# Mutating an antibody against a helix-turn-helix regulator

The target is a helix-turn-helix transcriptional regulator from Methylopumilus, or possibly one domain of it: MDDKHPLLISACEYIEINLHRKIMILELKQHTKCSERTLQLIFKKHLNKSPFQYIEEQRLLKAHELIKQYKQSKKITDIAHEAGFRHLGRFSVKFKKRFGVSASDLAKKDSN

The starting binder is an antibody Fv: VH: QITLKESGPTLVKPTQTLTLTCTVSGFEKRRRTPHWIRQPPGKALEWLGVIGLFPFRFYNAAFMSRLTITKDNSKNQVVLTMNNMDPVDTATYYCARWDLRVRTIQYWGQGTLVTVSS VL: DIQMTQSPSSLSASVGDRVTITCKASQDISDGLAWYQQKPGKAPKLLIYDASTRATGVPDRFSGSGYGTDFTFTISSLQPEDIATYFCQQYYSLPLTFGQGTKLEIK

The two are predicted to dock like this:
């Protein structure tokens, strides 16, 4: 059990490739050939996160990168959707909590 | 079309520090998690380690006291640093990539031979 | 660490022969085993993963079998281009570990 690091590597690669869309726990179970309980335990043990907390963090990091790339040439709503967020209010709160600035302020800061 | 290329010195003296760079070319730059693997002449391949997607890093215990792997996403580079090189560390060093479909190593760089001698 | 013991260490066979290579794991690795082909001066090429599944573009003459600790790799009809070293690799746990290889030559 404690030596199942390759399953975690596989799960994280699957998450990154599919980050733009909803990822069902069933997909992760099928891809890694392990139970949901095993996934939760492995993610908590090695990442100190649930699989869905890990997905959210990766989406926030992608949104941050896209904002710096597009700045004001693309709407924040479109960037959030491209990063895989479905709920913009939740995105805004999580983004500011994670990075200390709002998504719109970050887009403006690089335009000056 | 993803490529991996190792670069760095080919000759290192005993006790010196080896620094090798893996440069990843191709489309999906951010998701690259290259592994470092080496092959001593005529011997089995040895897995050295990987720094995974945030915040993971896994090193082979046999090397972890002198091994560091770092990542520079802005340059698409992963850097291997191995301290206190010894002639037994003479090997071809590869960077290699895990593949989603096969769930193990599938893509390998061409490798670079590092010789450790006086 | 999981040790992978491979046999034979070298093998000489004629074109058209059936070639069999075995790999034994020091503990149960389920189907977490791959086979690679490595030609001199080249990087390894993945042939078989999950013990028995051929990688994309790998000819049908290459096959693998086994589960648990005992694994077999087979070339059903040896071709001149199959001259290489073949080795197994487990990915059931870290560190990833490799067999010492089987050097295959044509008579």
């Amino acid at each position: 059990m404690d030596d199942k690091h390759p399953l975690l590597i596989s799960a994280c690669e699957y998450i990154e490739i599919n980050l733009h869309r909803k990822i069902m726990i069933l997909e992760l179970k099928q891809h890694t050939k392990c139970s949901e309980r095993t996934l939760q335990l492995i993610f908590k043990k090695h990442l100190n996160k649930s699989p869905f907390q890990y997905i959210e963090e990766q989406r926030l990091l992608k949104a941050h990168e896209l904002i710096k790339q597009y700045k004001q040439s693309k709407k924040i709503t479109d960037i959030a959707h491209e990063a895989g967020f479905r709920h913009l209010g939740r995105f805004s709160v999580k983004f500011k909590k994670r990075f200390g600035v709002s998504a719109s302020d970050l887009a403006k800061k690089d335009s000056n | 079309q993803i490529t991996l290329k190792e670069s760095g010195p080919t000759l290192v003296k005993p006790t010196q520090t080896l620094t090798l760079t893996c440069t990843v070319s191709g489309f999906e730059k951010r998701r690259r998690t290259p592994h470092w693997i080496r092959q001593p002449p005529g011997k089995a391949l040895e897995w050295l380690g990987v720094i995974g997607l945030f915040p993971f890093r896994f090193y082979n215990a046999a090397f972890m006291s002198r091994l560091t792997i770092t990542k520079d996403n802005s340059k698409n580079q992963v850097v291997l640093t191995m301290n206190n090189m010894d002639p037994v560390d003479t090997a071809t060093y590869y960077c290699a990539r895990w593949d989603l479909r096969v769930r193990t190593i599938q893509y390998w760089g061409q490798g670079t031979l590092v010789t450790v001698s006086s | 660490d999981i040790q992978m013991t491979q046999s034979p260490s070298s093998l000489s066979a004629s074109v058209g022969d059936r070639v069999t290579i075995t790999c034994k794991a020091s503990q149960d690795i389920s189907d977490g085993l791959a086979w690679y082909q490595q030609k001199p001066g080249k990087a390894p090429k993945l042939l078989i993963y999950d013990a028995s599944t051929r990688a994309t573009g790998v000819p049908d003459r290459f096959s693998g079998s086994g589960y648990g600790t005992d694994f077999t790799f087979t070339i059903s009809s040896l071709q001149p281009e199959d001259i290489a070293t073949y080795f197994c690799q487990q990915y059931y746990s870290l560190p990833l570990t490799f067999g010492q290889g089987t050097k295959l030559e044509i008579k």

The site is mostly helical. It combines nonpolar target residues such as P6, L8, I9, I17 and L47 with acidic E13 and E16, while the target's loops contribute D3, K33 and K49. Numbering runs sequentially along each chain, without an antibody scheme.

All structures and binding changes here come from a structure prediction model's assessment of each interface, not from measurement. The starting antibody, which cannot be placed reliably on the target, begins as the current lead.

Mutant 1. Heavy-chain T33F and light-chain D50W put large aromatics into CDR-H1 and CDR-L2, where the old residues have no assignable contacts. The pair is predicted to be neutral and is not kept. The antibody's placement remains uncertain.

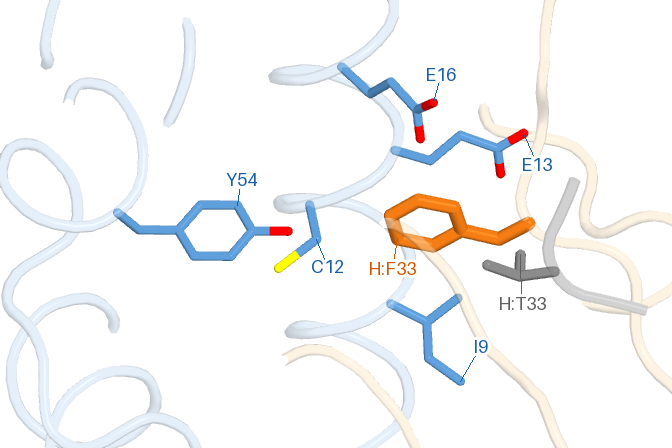
Heavy-chain T33F, with the old side chain gray, the new one orange, and target I9, C12, E13, E16 and Y54 blue. Dashes in these pictures mark polar contacts in a single prediction; the text goes by what most predictions agree on, which may be fewer bonds.

Mutant 2. Heavy-chain L100I and R103G alter a branch point and remove a charge in CDR-H3, again at positions without known partners. This mutant is expected to be a weaker binder. It has no dependable pose, so contacts cannot explain why.

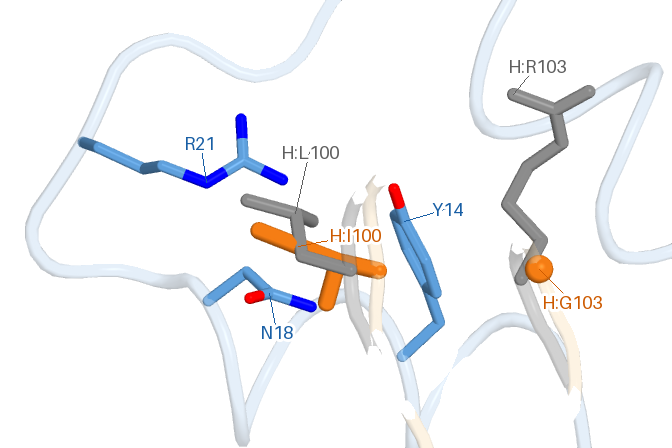
Heavy-chain L100I and R103G near target Y14, N18 and R21, with the old binder overlaid on the new pose.

Mutant 3. Heavy-chain R30E reverses a charge in CDR-H1, and heavy-chain F54Y adds a hydroxyl in CDR-H2. Neither old residue has defined contacts. The predicted effect is neutral, and the current lead stays. The new glutamate only grazes target E16 and I17, and the tyrosine target Y54 and Q58, perhaps too lightly to matter.

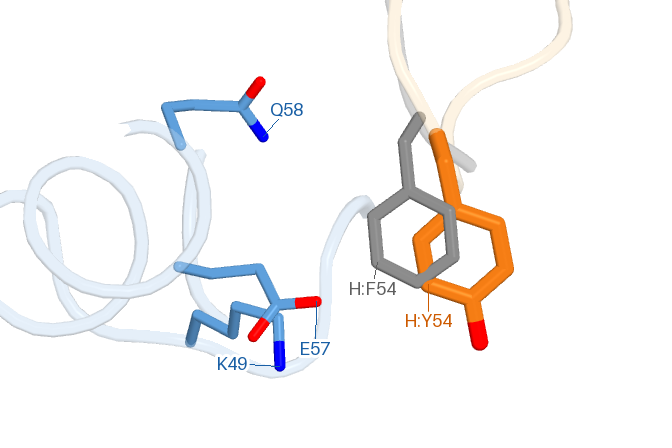
Heavy-chain F54Y beside target K49, E57 and Q58.

Mutant 4. Heavy-chain P55W in CDR-H2 and light-chain L94H in CDR-L3 introduce aromatic rings at positions whose partners are unresolved. Together they are predicted to destabilize the complex. No trustworthy pose emerges to suggest a cause.

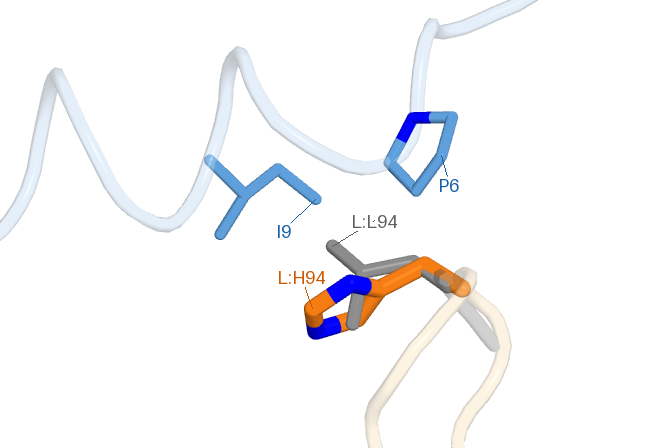
Light-chain L94H near target P6 and I9, with the old binder overlaid on the new pose.

Mutant 5. Heavy-chain R31S and L53G shrink residues in CDR-H1 and CDR-H2 that have no established contacts. The result is expected to be a much stronger binder and becomes the current lead. The serine makes no consistent contact, but the glycine backbone hydrogen-bonds to target E16 and Y54. Losing the leucine may let the loop approach closely, though the two mutations are not tested separately.

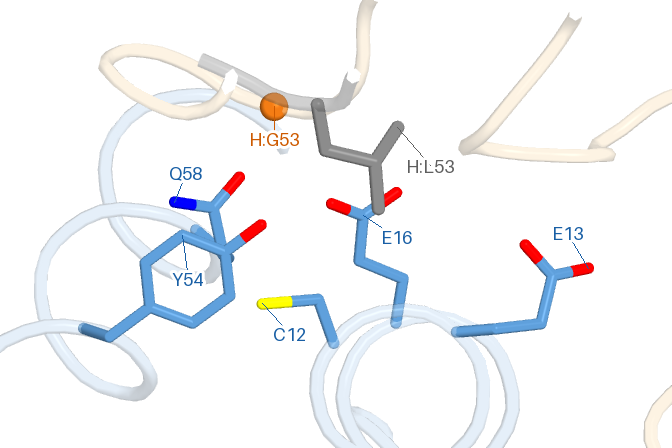
Heavy-chain L53G among target C12, E13, E16, Y54 and Q58.

Mutant 6. Heavy-chain G52S and L100F enlarge a glycine that brushes target E16 and a leucine that rests against target E13, Y14, I17 and H31. The combination is predicted to be deleterious. The phenylalanine keeps those partners and adds target S10, but heavy-chain T33 loses its hydrogen bonds to target E13, and heavy-chain G53 its bond to target E16. The serine may be displacing these neighbors.

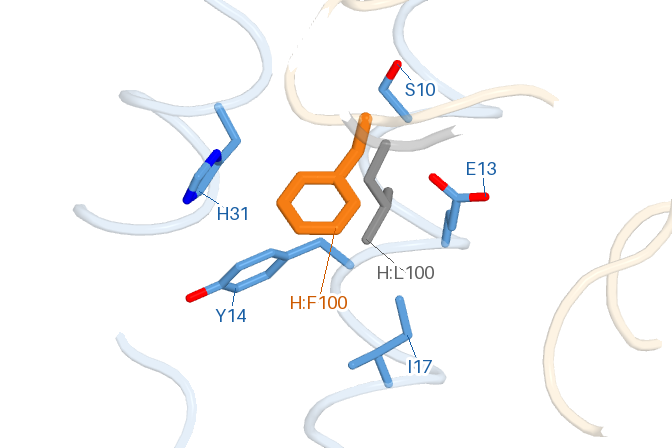
Heavy-chain L100F with target S10, E13, Y14, I17 and H31.

Mutant 7. Heavy-chain R32Q replaces an arginine skimming target E13, while heavy-chain F56L trims a ring lying against target I9, C12 and L47. Predicted binding is about the same, so neither is kept. The glutamine has no stable partner, and the leucine meets target L8, C12 and L47, suggesting that this nonpolar patch does not require an aromatic.

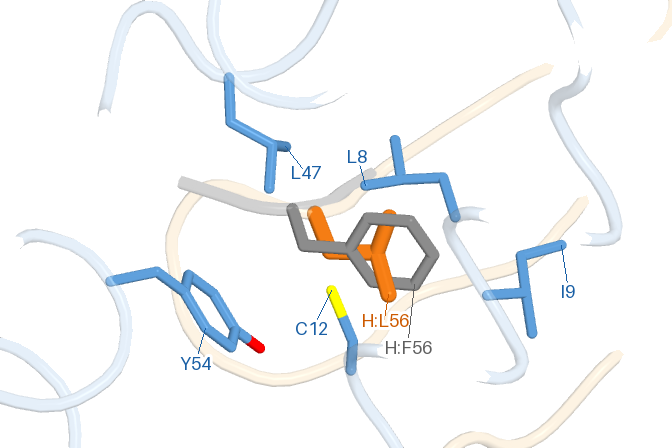
Heavy-chain F56L with target L8, I9, C12, L47 and Y54.

Mutant 8. Heavy-chain R103F removes an arginine that sits against the like-charged target K33, and light-chain Y91F alters a tyrosine at the edge of target P6. The pair is predicted to destabilize the complex severely. The antibody can no longer be placed with confidence, leaving the cause unclear, but removing an apparent charge repulsion evidently guarantees nothing.

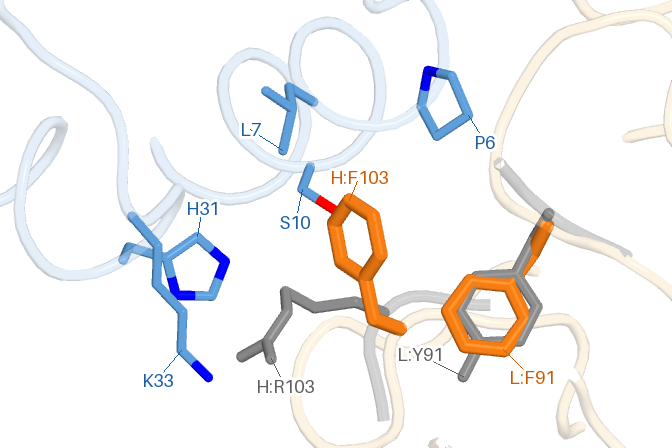
Heavy-chain R103F and light-chain Y91F, overlaid on the earlier design's pose, near target P6, S10, H31 and K33.

Mutant 9. Heavy-chain P55G accompanies heavy-chain F56L. The proline nestles against target L47, K49 and Y54, and the phenylalanine against target I9, C12 and L47. This is expected to be a much weaker binder. Its pose is unreliable. Because the same leucine is tolerated in mutant 7, suspicion falls on losing the proline's surface and stiffness.

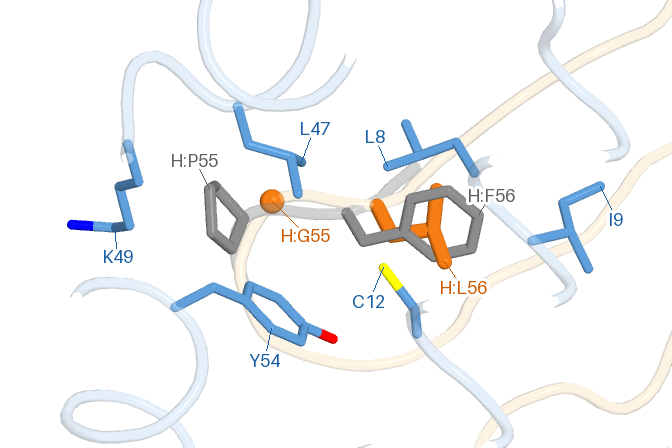
Heavy-chain P55G and F56L near target L8, I9, C12, L47, K49 and Y54.

Mutant 10. Heavy-chain R32Y and F54I replace the arginine near target E13 and a phenylalanine whose backbone hydrogen-bonds to target Q58. The mutations are predicted to be strongly deleterious. Those contacts survive, but heavy-chain G53 and P55 lose their hold on target Y54, and heavy-chain N73 its hydrogen bond to target E65. A beta-branched isoleucine might distort CDR-H2, although the tyrosine could also contribute.

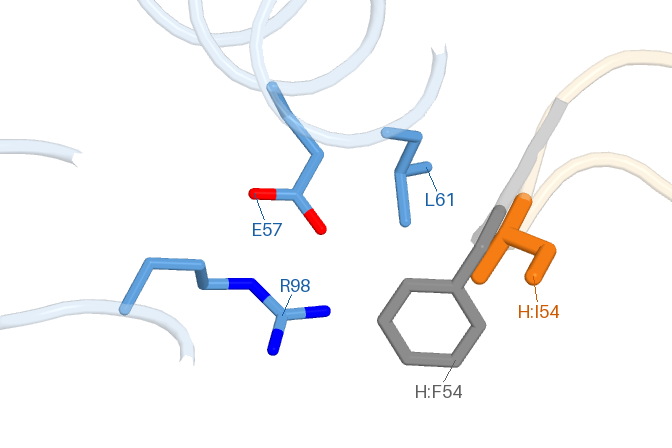
Heavy-chain F54I beside target E57, L61 and R98.

Mutant 11. Heavy-chain P55L changes the proline on target L47, K49 and Y54, and light-chain Y92F changes a residue grazing target P6. A weaker binder is expected. The leucine reaches target E57 and L61, but both it and heavy-chain F56 leave target L47, and heavy-chain G53 loses its bond to target Y54. Proline may be holding the loop in register.

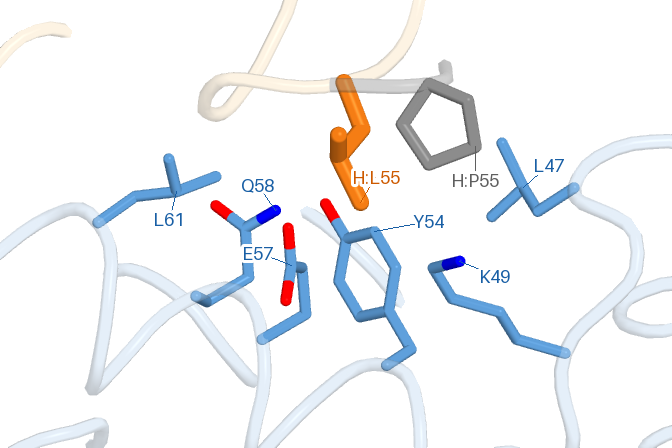
Heavy-chain P55L with target L47, K49, Y54, E57 and L61.

Mutant 12. Heavy-chain R32K retains the positive charge near target E13, while heavy-chain G53S adds a side chain where the backbone bonds to target E16 and Y54. The complex is predicted to be greatly destabilized. The lysine finds no lasting partner, the serine lacks the glycine's hydrogen bonds, and neighboring contacts with target L47 and K49 thin out. Even serine may be too large here.

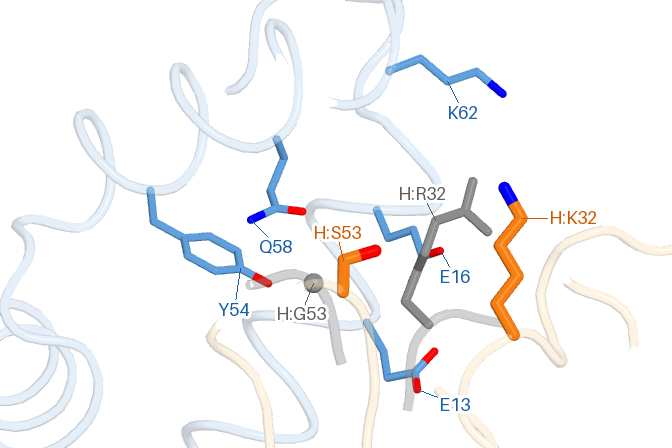
Heavy-chain R32K and G53S near target E13, E16, Y54 and Q58.

Mutant 13. Heavy-chain R32G and light-chain S93N change residues in light contact with target E13 and P6, respectively. The pair is predicted to be deleterious. The asparagine hydrogen-bonds to target H5 and heavy-chain K71 gains a salt bridge to target E16, while heavy-chain N73 loses packing against target E65. These contacts do not readily explain the decline.

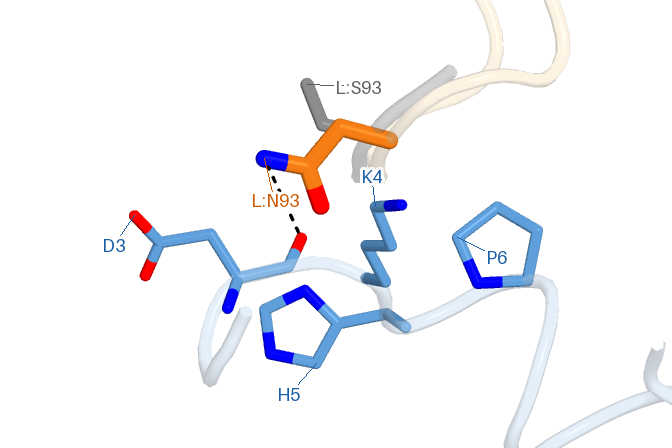
Light-chain S93N beside target D3, K4, H5 and P6.

Mutant 14. Heavy-chain H35L replaces a histidine just touching target I9, and light-chain L94D replaces a leucine seated on target H5 and I9. This mutant is expected to bind far more weakly. The aspartate hydrogen-bonds to target D3 and H5, but neither new residue holds target I9, and heavy-chain P55 loses its packing. Lost nonpolar contact and repulsion from target D3 are plausible causes.

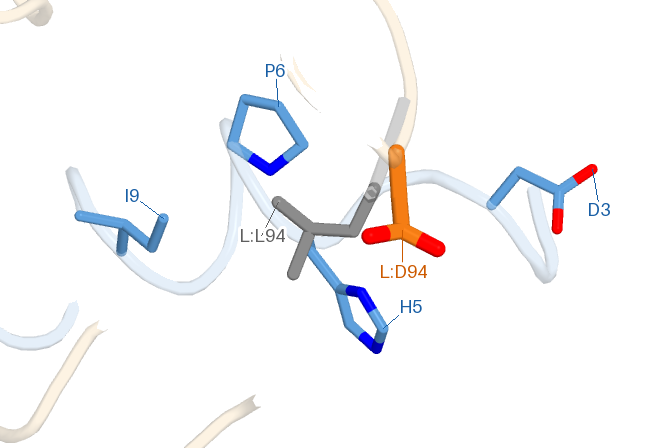
Light-chain L94D with target D3, H5, P6 and I9.

Mutant 15. Heavy-chain W98R and R103K both change CDR-H3. The tryptophan covers target P6 and I9 and hydrogen-bonds to target S10, while the original arginine lies against target K33. The predicted effect is strongly deleterious. Heavy-chain R98 forms a salt bridge with target E13 but gives up target P6, and the lysine stays near target K33. The new ion pair may be a poor substitute for the broad ring.

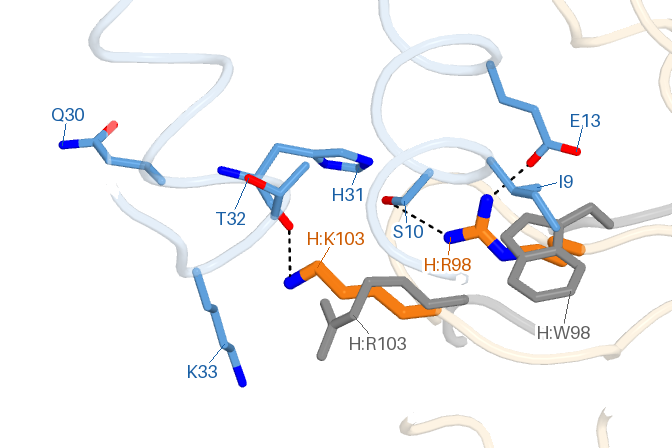
Heavy-chain W98R and R103K near target I9, S10, E13, H31 and K33.

Mutant 16. Heavy-chain T33V removes the hydroxyl from a residue hydrogen-bonded to target E13, and heavy-chain L100F enlarges the leucine on target E13, Y14, I17 and H31. The pair is predicted to be neutral and is not kept. The valine trades hydrogen bonds for packing, while the phenylalanine adds contact with target S10 and a backbone bond to target E13. Gains and losses may cancel.

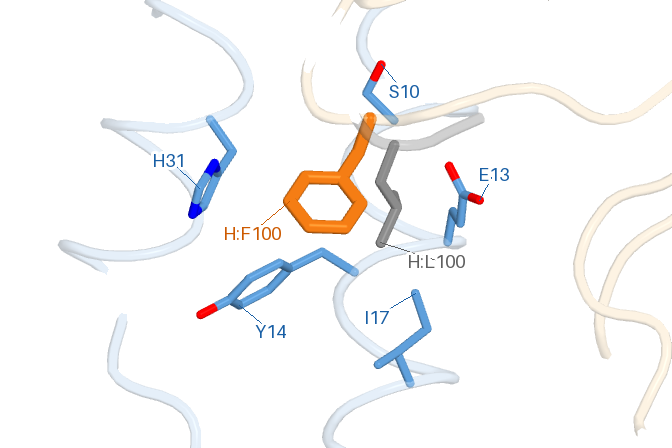
Heavy-chain L100F among target S10, E13, Y14, I17 and H31.

Mutant 17. Heavy-chain F56L and F58I make two CDR-H2 aromatics aliphatic. The first ring contacts target I9, C12 and L47, and the second target H5, L8 and H46. The pair is predicted to stabilize the complex, making this the current lead. The leucine fits against target L8, C12 and L47, while the isoleucine only brushes target L8. Heavy-chain V50 now reaches target I9 and light-chain L94 reaches target P6, so reduced bulk may let the neighbors settle closer.

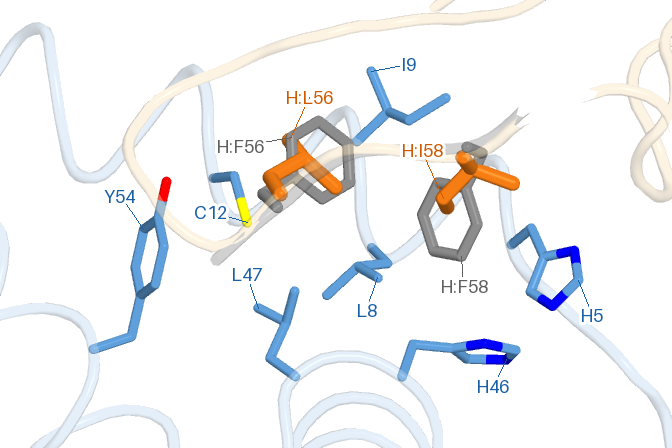
Heavy-chain F56L and F58I with target H5, L8, I9, C12, H46 and L47.

The best design overall is mutant 17, which carries heavy-chain R31S, L53G, F56L and F58I and an unchanged light chain. It is expected to be a much stronger binder than the start, with moderate confidence in its modelled interface.

The final sequence is: VH: QITLKESGPTLVKPTQTLTLTCTVSGFEKRSRTPHWIRQPPGKALEWLGVIGGFPLRIYNAAFMSRLTITKDNSKNQVVLTMNNMDPVDTATYYCARWDLRVRTIQYWGQGTLVTVSS VL: DIQMTQSPSSLSASVGDRVTITCKASQDISDGLAWYQQKPGKAPKLLIYDASTRATGVPDRFSGSGYGTDFTFTISSLQPEDIATYFCQQYYSLPLTFGQGTKLEIK

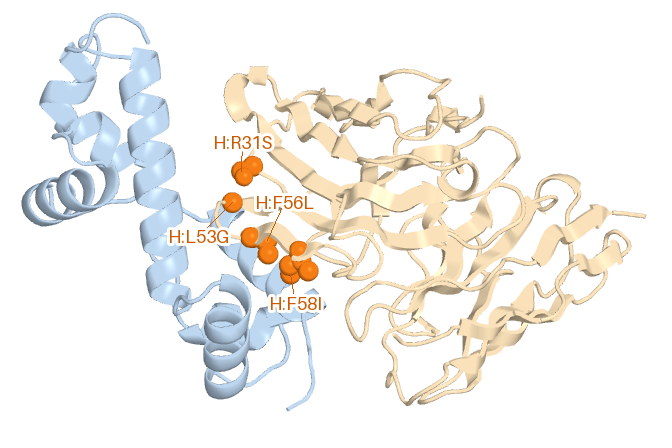
The final complex, with the target pale blue, the binder pale orange and side chains that differ from the start as orange spheres.

For this target, the predictions favor a close-fitting CDR-H2. That means glycine at heavy-chain 53 for backbone bonds to target E16 and Y54, proline at heavy-chain 55 against target L47, K49 and Y54, and leucine and isoleucine together at heavy-chain 56 and 58.

They also favor nonpolar cover for target P6 and I9, supplied by heavy-chain W98 and light-chain L94, and a hydrophobic side chain at heavy-chain 100 against target Y14 and I17. Target E13 takes hydrogen bonds from heavy-chain T33 and a salt bridge from heavy-chain R32, though each position tolerates a replacement in one pairing.

Since the mutations all come in pairs, the warnings are inferences. The predictions argue against adding side chains at heavy-chain 52 or 53, replacing heavy-chain P55 or R103, and putting charges at heavy-chain 98 or light-chain 94. A new hydrogen bond or salt bridge does not appear to repay the loss of loop shape or nonpolar packing.